The target was a DUF6894 domain-containing protein from the Rhizobium/Agrobacterium group.

Target sequence: MPKFYFQLLDRDGVGATETGYEFETIEAAKAEARRVLAEMAAEGLPAAPLNMLSVELFDESRRPLAEIRLILEEIAK

Starting nanobody: EVQLVESGGGLVQPGGSLRLSCAASGVTFRNYVMGWFRQAPGKGREFVATHEYAFSQDRTNYADSVKGRFTISRDNAGNSVYLQMNSLRAEDTAVYYCLFERLYPFGSSSEYEYWGQGTQVTVSS

Predicted starting complex, target first:
Amino acid sequence: MPKFYFQLLDRDGVGATETGYEFETIEAAKAEARRVLAEMAAEGLPAAPLNMLSVELFDESRRPLAEIRLILEEIAK
Amino acid sequence: EVQLVESGGGLVQPGGSLRLSCAASGVTFRNYVMGWFRQAPGKGREFVATHEYAFSQDRTNYADSVKGRFTISRDNAGNSVYLQMNSLRAEDTAVYYCLFERLYPFGSSSEYEYWGQGTQVTVSS
């Protein structure tokens, strides 16, 4: 099965996986990245200055494939 | 704060069984390793077993000395792990420590490795 690497950005900083994770397809890896992002948000919403959480996927050669972002905005009315 | 509570240690005869439990509280991490190390008197801390959970994948690893006799498992609903210890030997006598490690440390101020206080396992006739 294809192997993917991940880099996470949360309110405390950036961390990258040293170990690859196998998924049947890139779409399965993306679905899992979305679940992880949701769990990160449940632990703590994004905060200033970036107001963003993200999970970035890389292929086995460590080339970027996709980045899934959650951005929090407060719009005054 | 993160707290680890081990339980299930005790005195048992050779060939007997024990089940150790480790419950993590105050934990907000979703990608982690939990596991067990042990320390006999006058010796360094020795790896026993780990269970990694990350990206919906479970991975286990065992020290050669316990493989086939010990089984690590995790609670489906919580941040708890168990060590089923079968066919116990005198050499298994030690204080068993629970480890919890966040796999993706973020920021310089984040704590990501936590240890319990230990539970005594004694295998003796």

Every structure we will discuss, and every gain, loss or tie, was computed rather than measured.

## Mutant 1: S109G

Let's begin in CDR3 with S109G, counting residues straight along the chain. It ranked level with its parent, the starting nanobody, so the serine stayed. The parent had no reliable position on the target; in the mutant, the glycine merely grazed target D12.

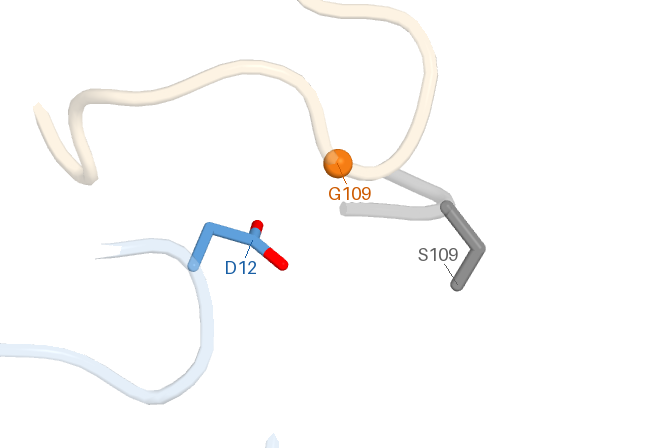
S109G near target D12, with the old binder laid onto the new pose (old side chain gray, new residue orange, target blue). Here and below, any dashes link polar atoms that lie close in one sampled model; the text follows the consensus of the predictions, so the two can differ.

## Mutant 2: E52M, L103V, G107S

Next came E52M in CDR2, with L103V and G107S in CDR3. The trio ranked lower and was dropped. Neither parent nor mutant docked convincingly, so contacts could not explain the loss.

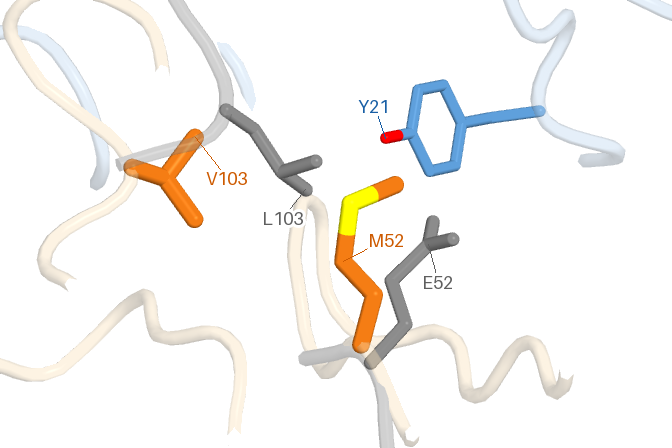
E52M and L103V, with target Y21.

## Mutant 3: R59W

R59W, in CDR2, was predicted to weaken binding. A flexible, charged side chain became a bulky ring, but the complex remained too uncertain to tell us why that hurt.

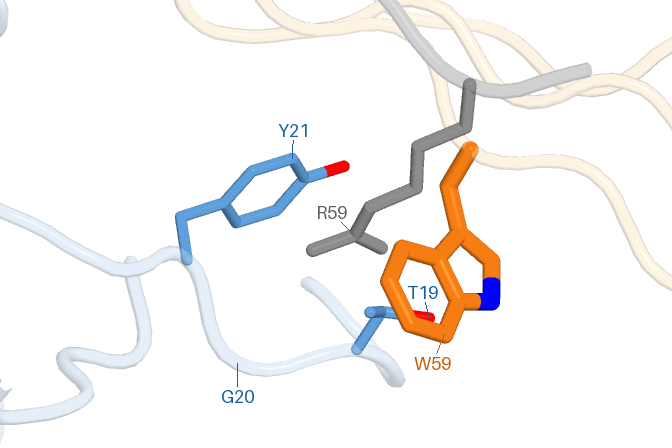
R59W, with target T19, G20 and Y21.

## Mutant 4: Q57L

In the same loop, Q57L ranked lower than the parent. Trading a polar amide for a branched hydrocarbon left the nanobody's placement unresolved.

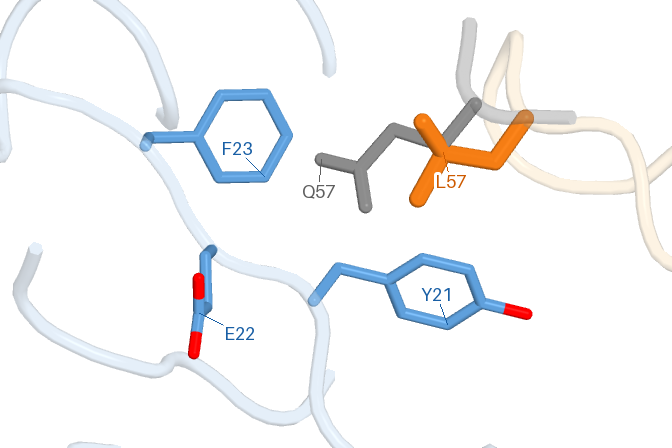
Q57L, with target Y21, E22 and F23.

## Mutant 5: Q57M

What about methionine there? Q57M also ranked lower, again without trustworthy contacts to interpret. Neither hydrophobic replacement had helped, and the starting sequence was still the parent.

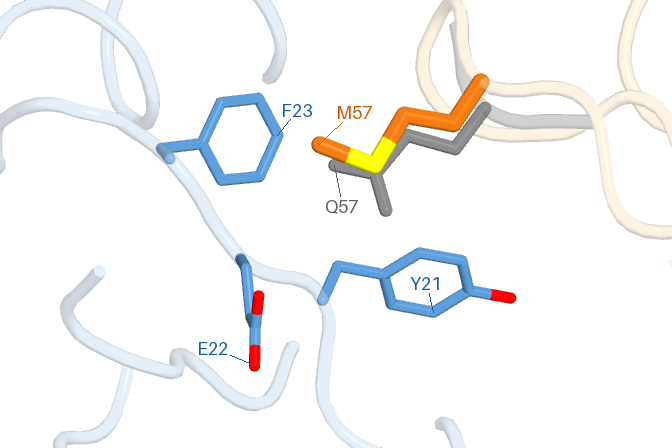
Q57M, with target Y21, E22 and F23.

## Mutant 6: F55W

F55W enlarged an aromatic side chain in CDR2. It was predicted to strengthen binding, and this mutant became the parent.

Where the phenylalanine version had no settled placement, the tryptophan nestled among target F6, L8 and V55 from the strands, A33 and V36 from a helix, and loop residues T17, Y21 and F23. That is a largely hydrophobic pocket, and the broader indole ring plausibly filled it well enough to anchor the nanobody.

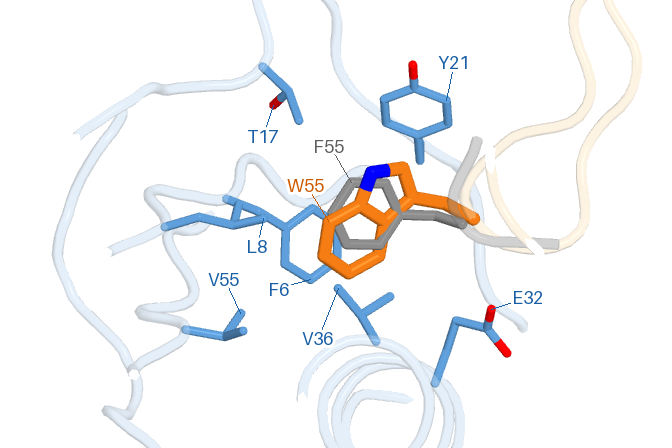
F55W, with target F6, L8, T17, Y21, E32, V36 and V55.

## Mutant 7: N31R, Y104P, F106M

This mutant combined N31R in CDR1 with Y104P and F106M in CDR3. It ranked far higher, and all three changes were carried forward.

Take them in turn. N31 had only brushed target V36 and E39; arginine lay against V36 and formed salt bridges with E39 and E43, a natural match for an acidic helix. Y104 had rested on target L8, whereas proline sat against G15 and A16, perhaps also stiffening CDR3. F106 had skimmed target D10, D12 and G13, while the more pliable methionine fitted along L8, L9, D10, D12, V14 and G15.

Other binder residues responded. R30 gave up a salt bridge to target E32, but escaped the like charge of target R35 and gained a backbone hydrogen bond to E43. Binder S56 gained a backbone hydrogen bond to target E32, and binder R102 a salt bridge to target D10. From this mutant alone, we cannot divide up the credit.

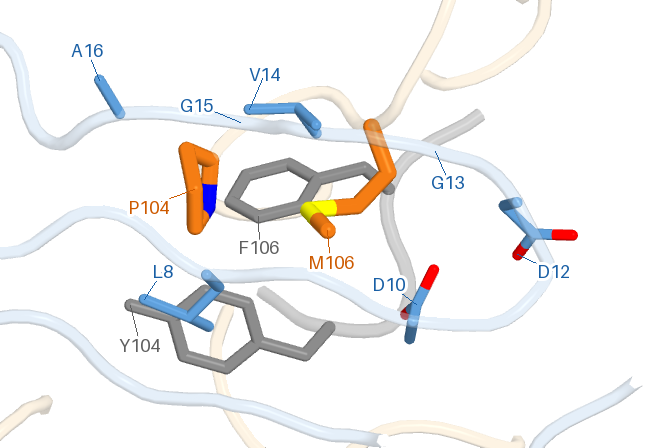
F106M and Y104P, with target L8, D10 and D12 through A16.

## Mutant 8: S56N

S56N, in CDR2, left predicted binding about unchanged and was not kept. Both residues made the backbone hydrogen bond to target E32. Serine's additional hydrogen bond to that glutamate disappeared, apparently at little cost.

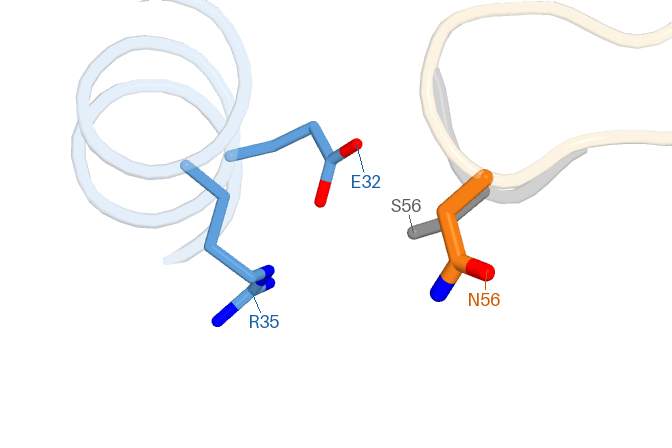
S56N, with target E32 and R35.

## Mutant 9: R31W

Back in CDR1, R31W ranked far lower. The parent's arginine had touched target V36 and paired with E39 and E43, but the mutant could no longer be placed reliably. Losing the charge was a likely cause, and the ring's bulk may have added to it.

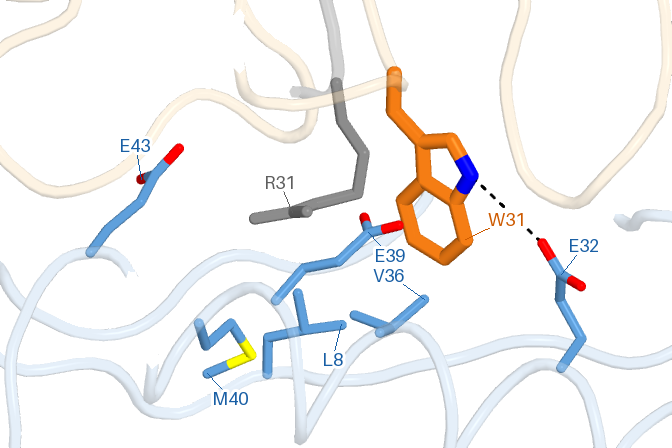
R31W, with target L8, E32, V36, E39, M40 and E43.

## Mutant 10: R30W, Q57M, M106L

Here each CDR took a change: R30W, Q57M and M106L. Together they were predicted to weaken binding greatly.

In the parent, R30 met target E39 and E43, Q57 leaned on target Y21 and hydrogen-bonded to the backbone of E22, and M106 lay along the target stretch from L8 to G15. With all three altered, no dependable complex emerged, and no single change could be blamed.

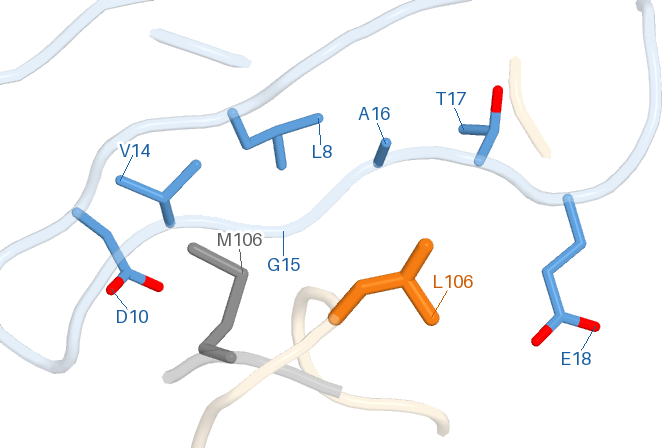
M106L, with target L8, D10 and V14 through E18.

## Mutant 11: F29Y, R31G, A54I

F29Y and R31G in CDR1 arrived with A54I in CDR2, and the mutant ranked far below the parent. F29 had rested against target E43, and A54 had just reached target Y21; now the whole docking was uncertain. Glycine could not supply the arginine's salt bridges, which made it a reasonable suspect, though either enlarged side chain might have contributed.

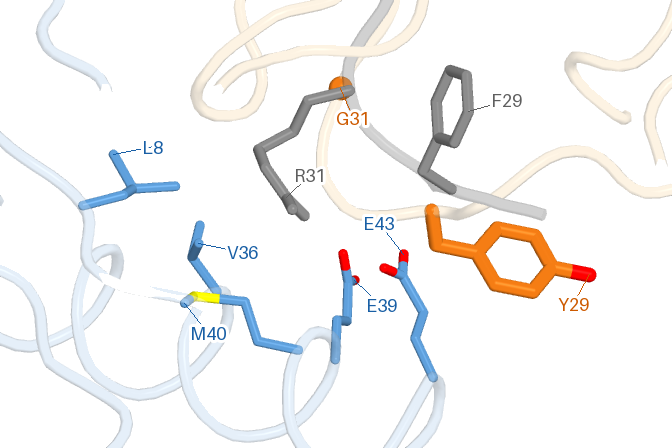
R31G and F29Y, with target L8, V36, E39, M40 and E43.

## Mutant 12: P104L

For P104L in CDR3, the prediction was much weaker binding. Proline had sat against target G15 and A16, while leucine found no lasting partner.

Notice how far the effects spread. Binder R31 lost both salt bridges, and binder R30 left its hydrogen bond with target E43 to return to E32 and the like-charged R35. This suggested that proline's constrained backbone helped seat the nanobody so that CDR1 could meet the helix's glutamates.

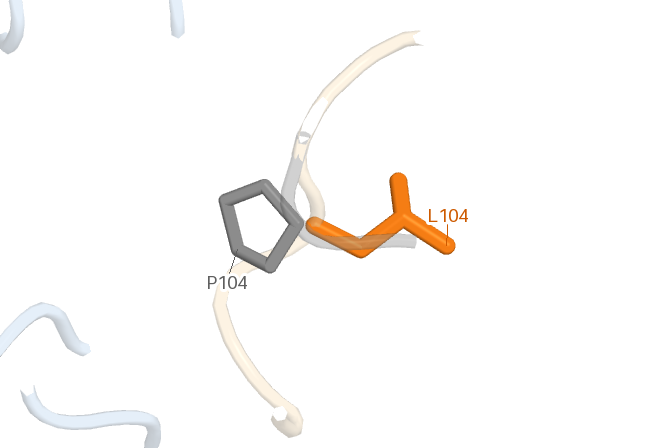
P104L, with the old binder laid onto the new pose and no target residue near enough to draw.

## Mutant 13: R102M

R102M, also in CDR3, ranked far lower. Arginine had bridged to D10 and D12 in an acidic target loop. Methionine is long but neutral, and with it the nanobody had no clear binding position, so the charge pairing probably mattered.

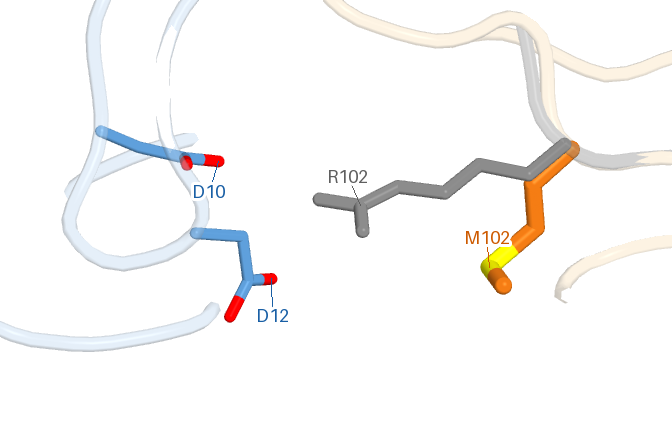
R102M laid onto the earlier design's pose, with target D10 and D12.

## Mutant 14: W55I

Returning to CDR2, W55I was predicted to weaken binding sharply. Isoleucine still touched target F6, Y21 and V36, but lost tryptophan's reach to L8, T17, E32 and V55.

The nanobody also shifted. Its R31 moved from target V36 to L8, and its Q57 lost the hydrogen bond to target E22. A new salt bridge from binder R30 to target E43 did not compensate. Since phenylalanine had also been outranked here, the pocket seemed to need tryptophan's size and shape as well as hydrophobicity.

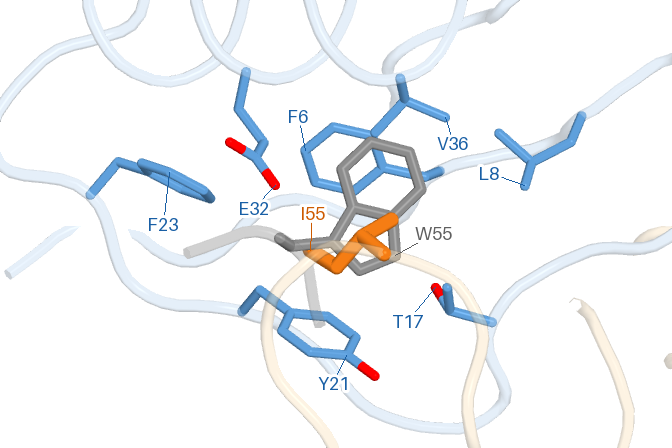
W55I, with target F6, L8, T17, Y21, F23, E32 and V36.

## Mutant 15: R31L

With R31L in CDR1, the design ranked far lower. Leucine preserved the contact with target V36 but could not pair with E39 or E43. Elsewhere, binder R30 switched its backbone hydrogen bond from target E43 to E39, while binder R102 and M106 lost target D12 and L9, respectively. As with tryptophan at this position, hydrophobic bulk appeared to be no substitute for positive charge.

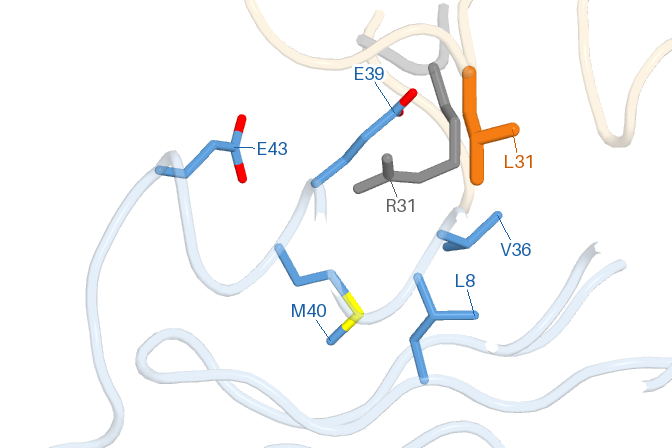
R31L, with target L8, V36, E39, M40 and E43.

## Mutant 16: Q57R

Q57R, in CDR2, ranked higher and was kept. Like glutamine, arginine lay on target Y21 and hydrogen-bonded to the backbone of E22, but it also reached F23. Binder W55 meanwhile lost its contact with target E32.

No new salt bridge appeared, so the benefit may have come from extra reach combined with a hydrogen-bond donor. Leucine and methionine side chains lack that donor, although they were tested singly only in the starting nanobody.

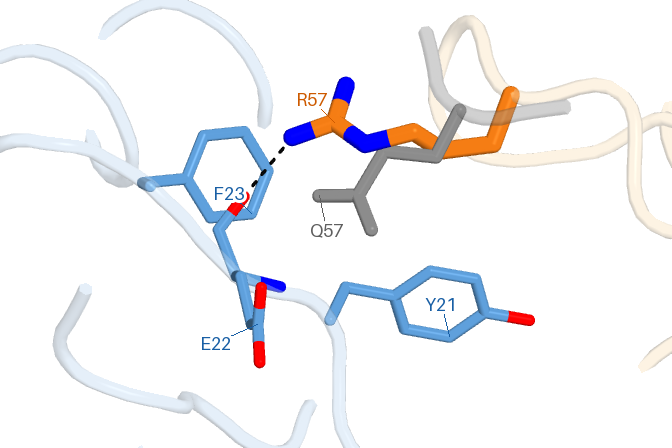
Q57R, with target Y21, E22 and F23.

## The resulting design

That mutant was the best overall, carrying N31R, F55W, Q57R, Y104P and F106M. It ranked far above the start, and its interface was predicted with moderate confidence.

Final sequence: EVQLVESGGGLVQPGGSLRLSCAASGVTFRRYVMGWFRQAPGKGREFVATHEYAWSRDRTNYADSVKGRFTISRDNAGNSVYLQMNSLRAEDTAVYYCLFERLPPMGSSSEYEYWGQGTQVTVSS

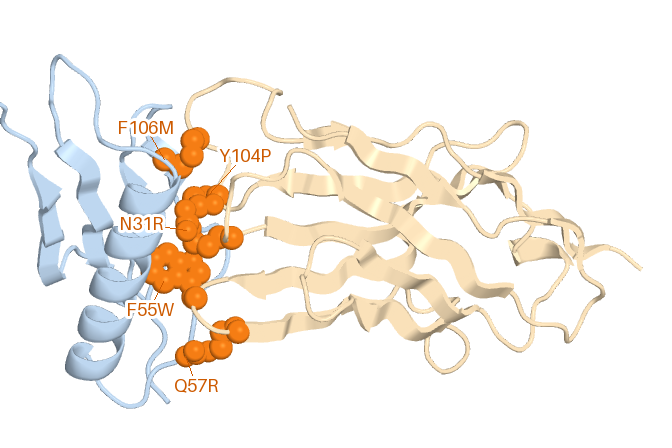
The whole final complex, with the target pale blue, the binder pale orange and side chains that differ from the start as orange spheres.

So what did this target want from a binder? The predictions favored tryptophan at 55 in the hydrophobic pocket, with arginines facing two acidic patches: position 31 against target E39 and E43, and position 102 against target D10 and D12. They favored proline at 104, beside target G15 and A16, and a long hydrogen-bond donor, arginine, at 57. Methionine at 106 made broad contact, though its contribution was never isolated. Binder E52 and R59 added hydrogen bonds to target Y21, and position 56 accepted either serine or asparagine.

The changes to avoid, by these predictions, were removing the charge at 31 or 102, shrinking the side chain at 55, exchanging proline for leucine at 104, and putting hydrophobic residues at 57 or 59.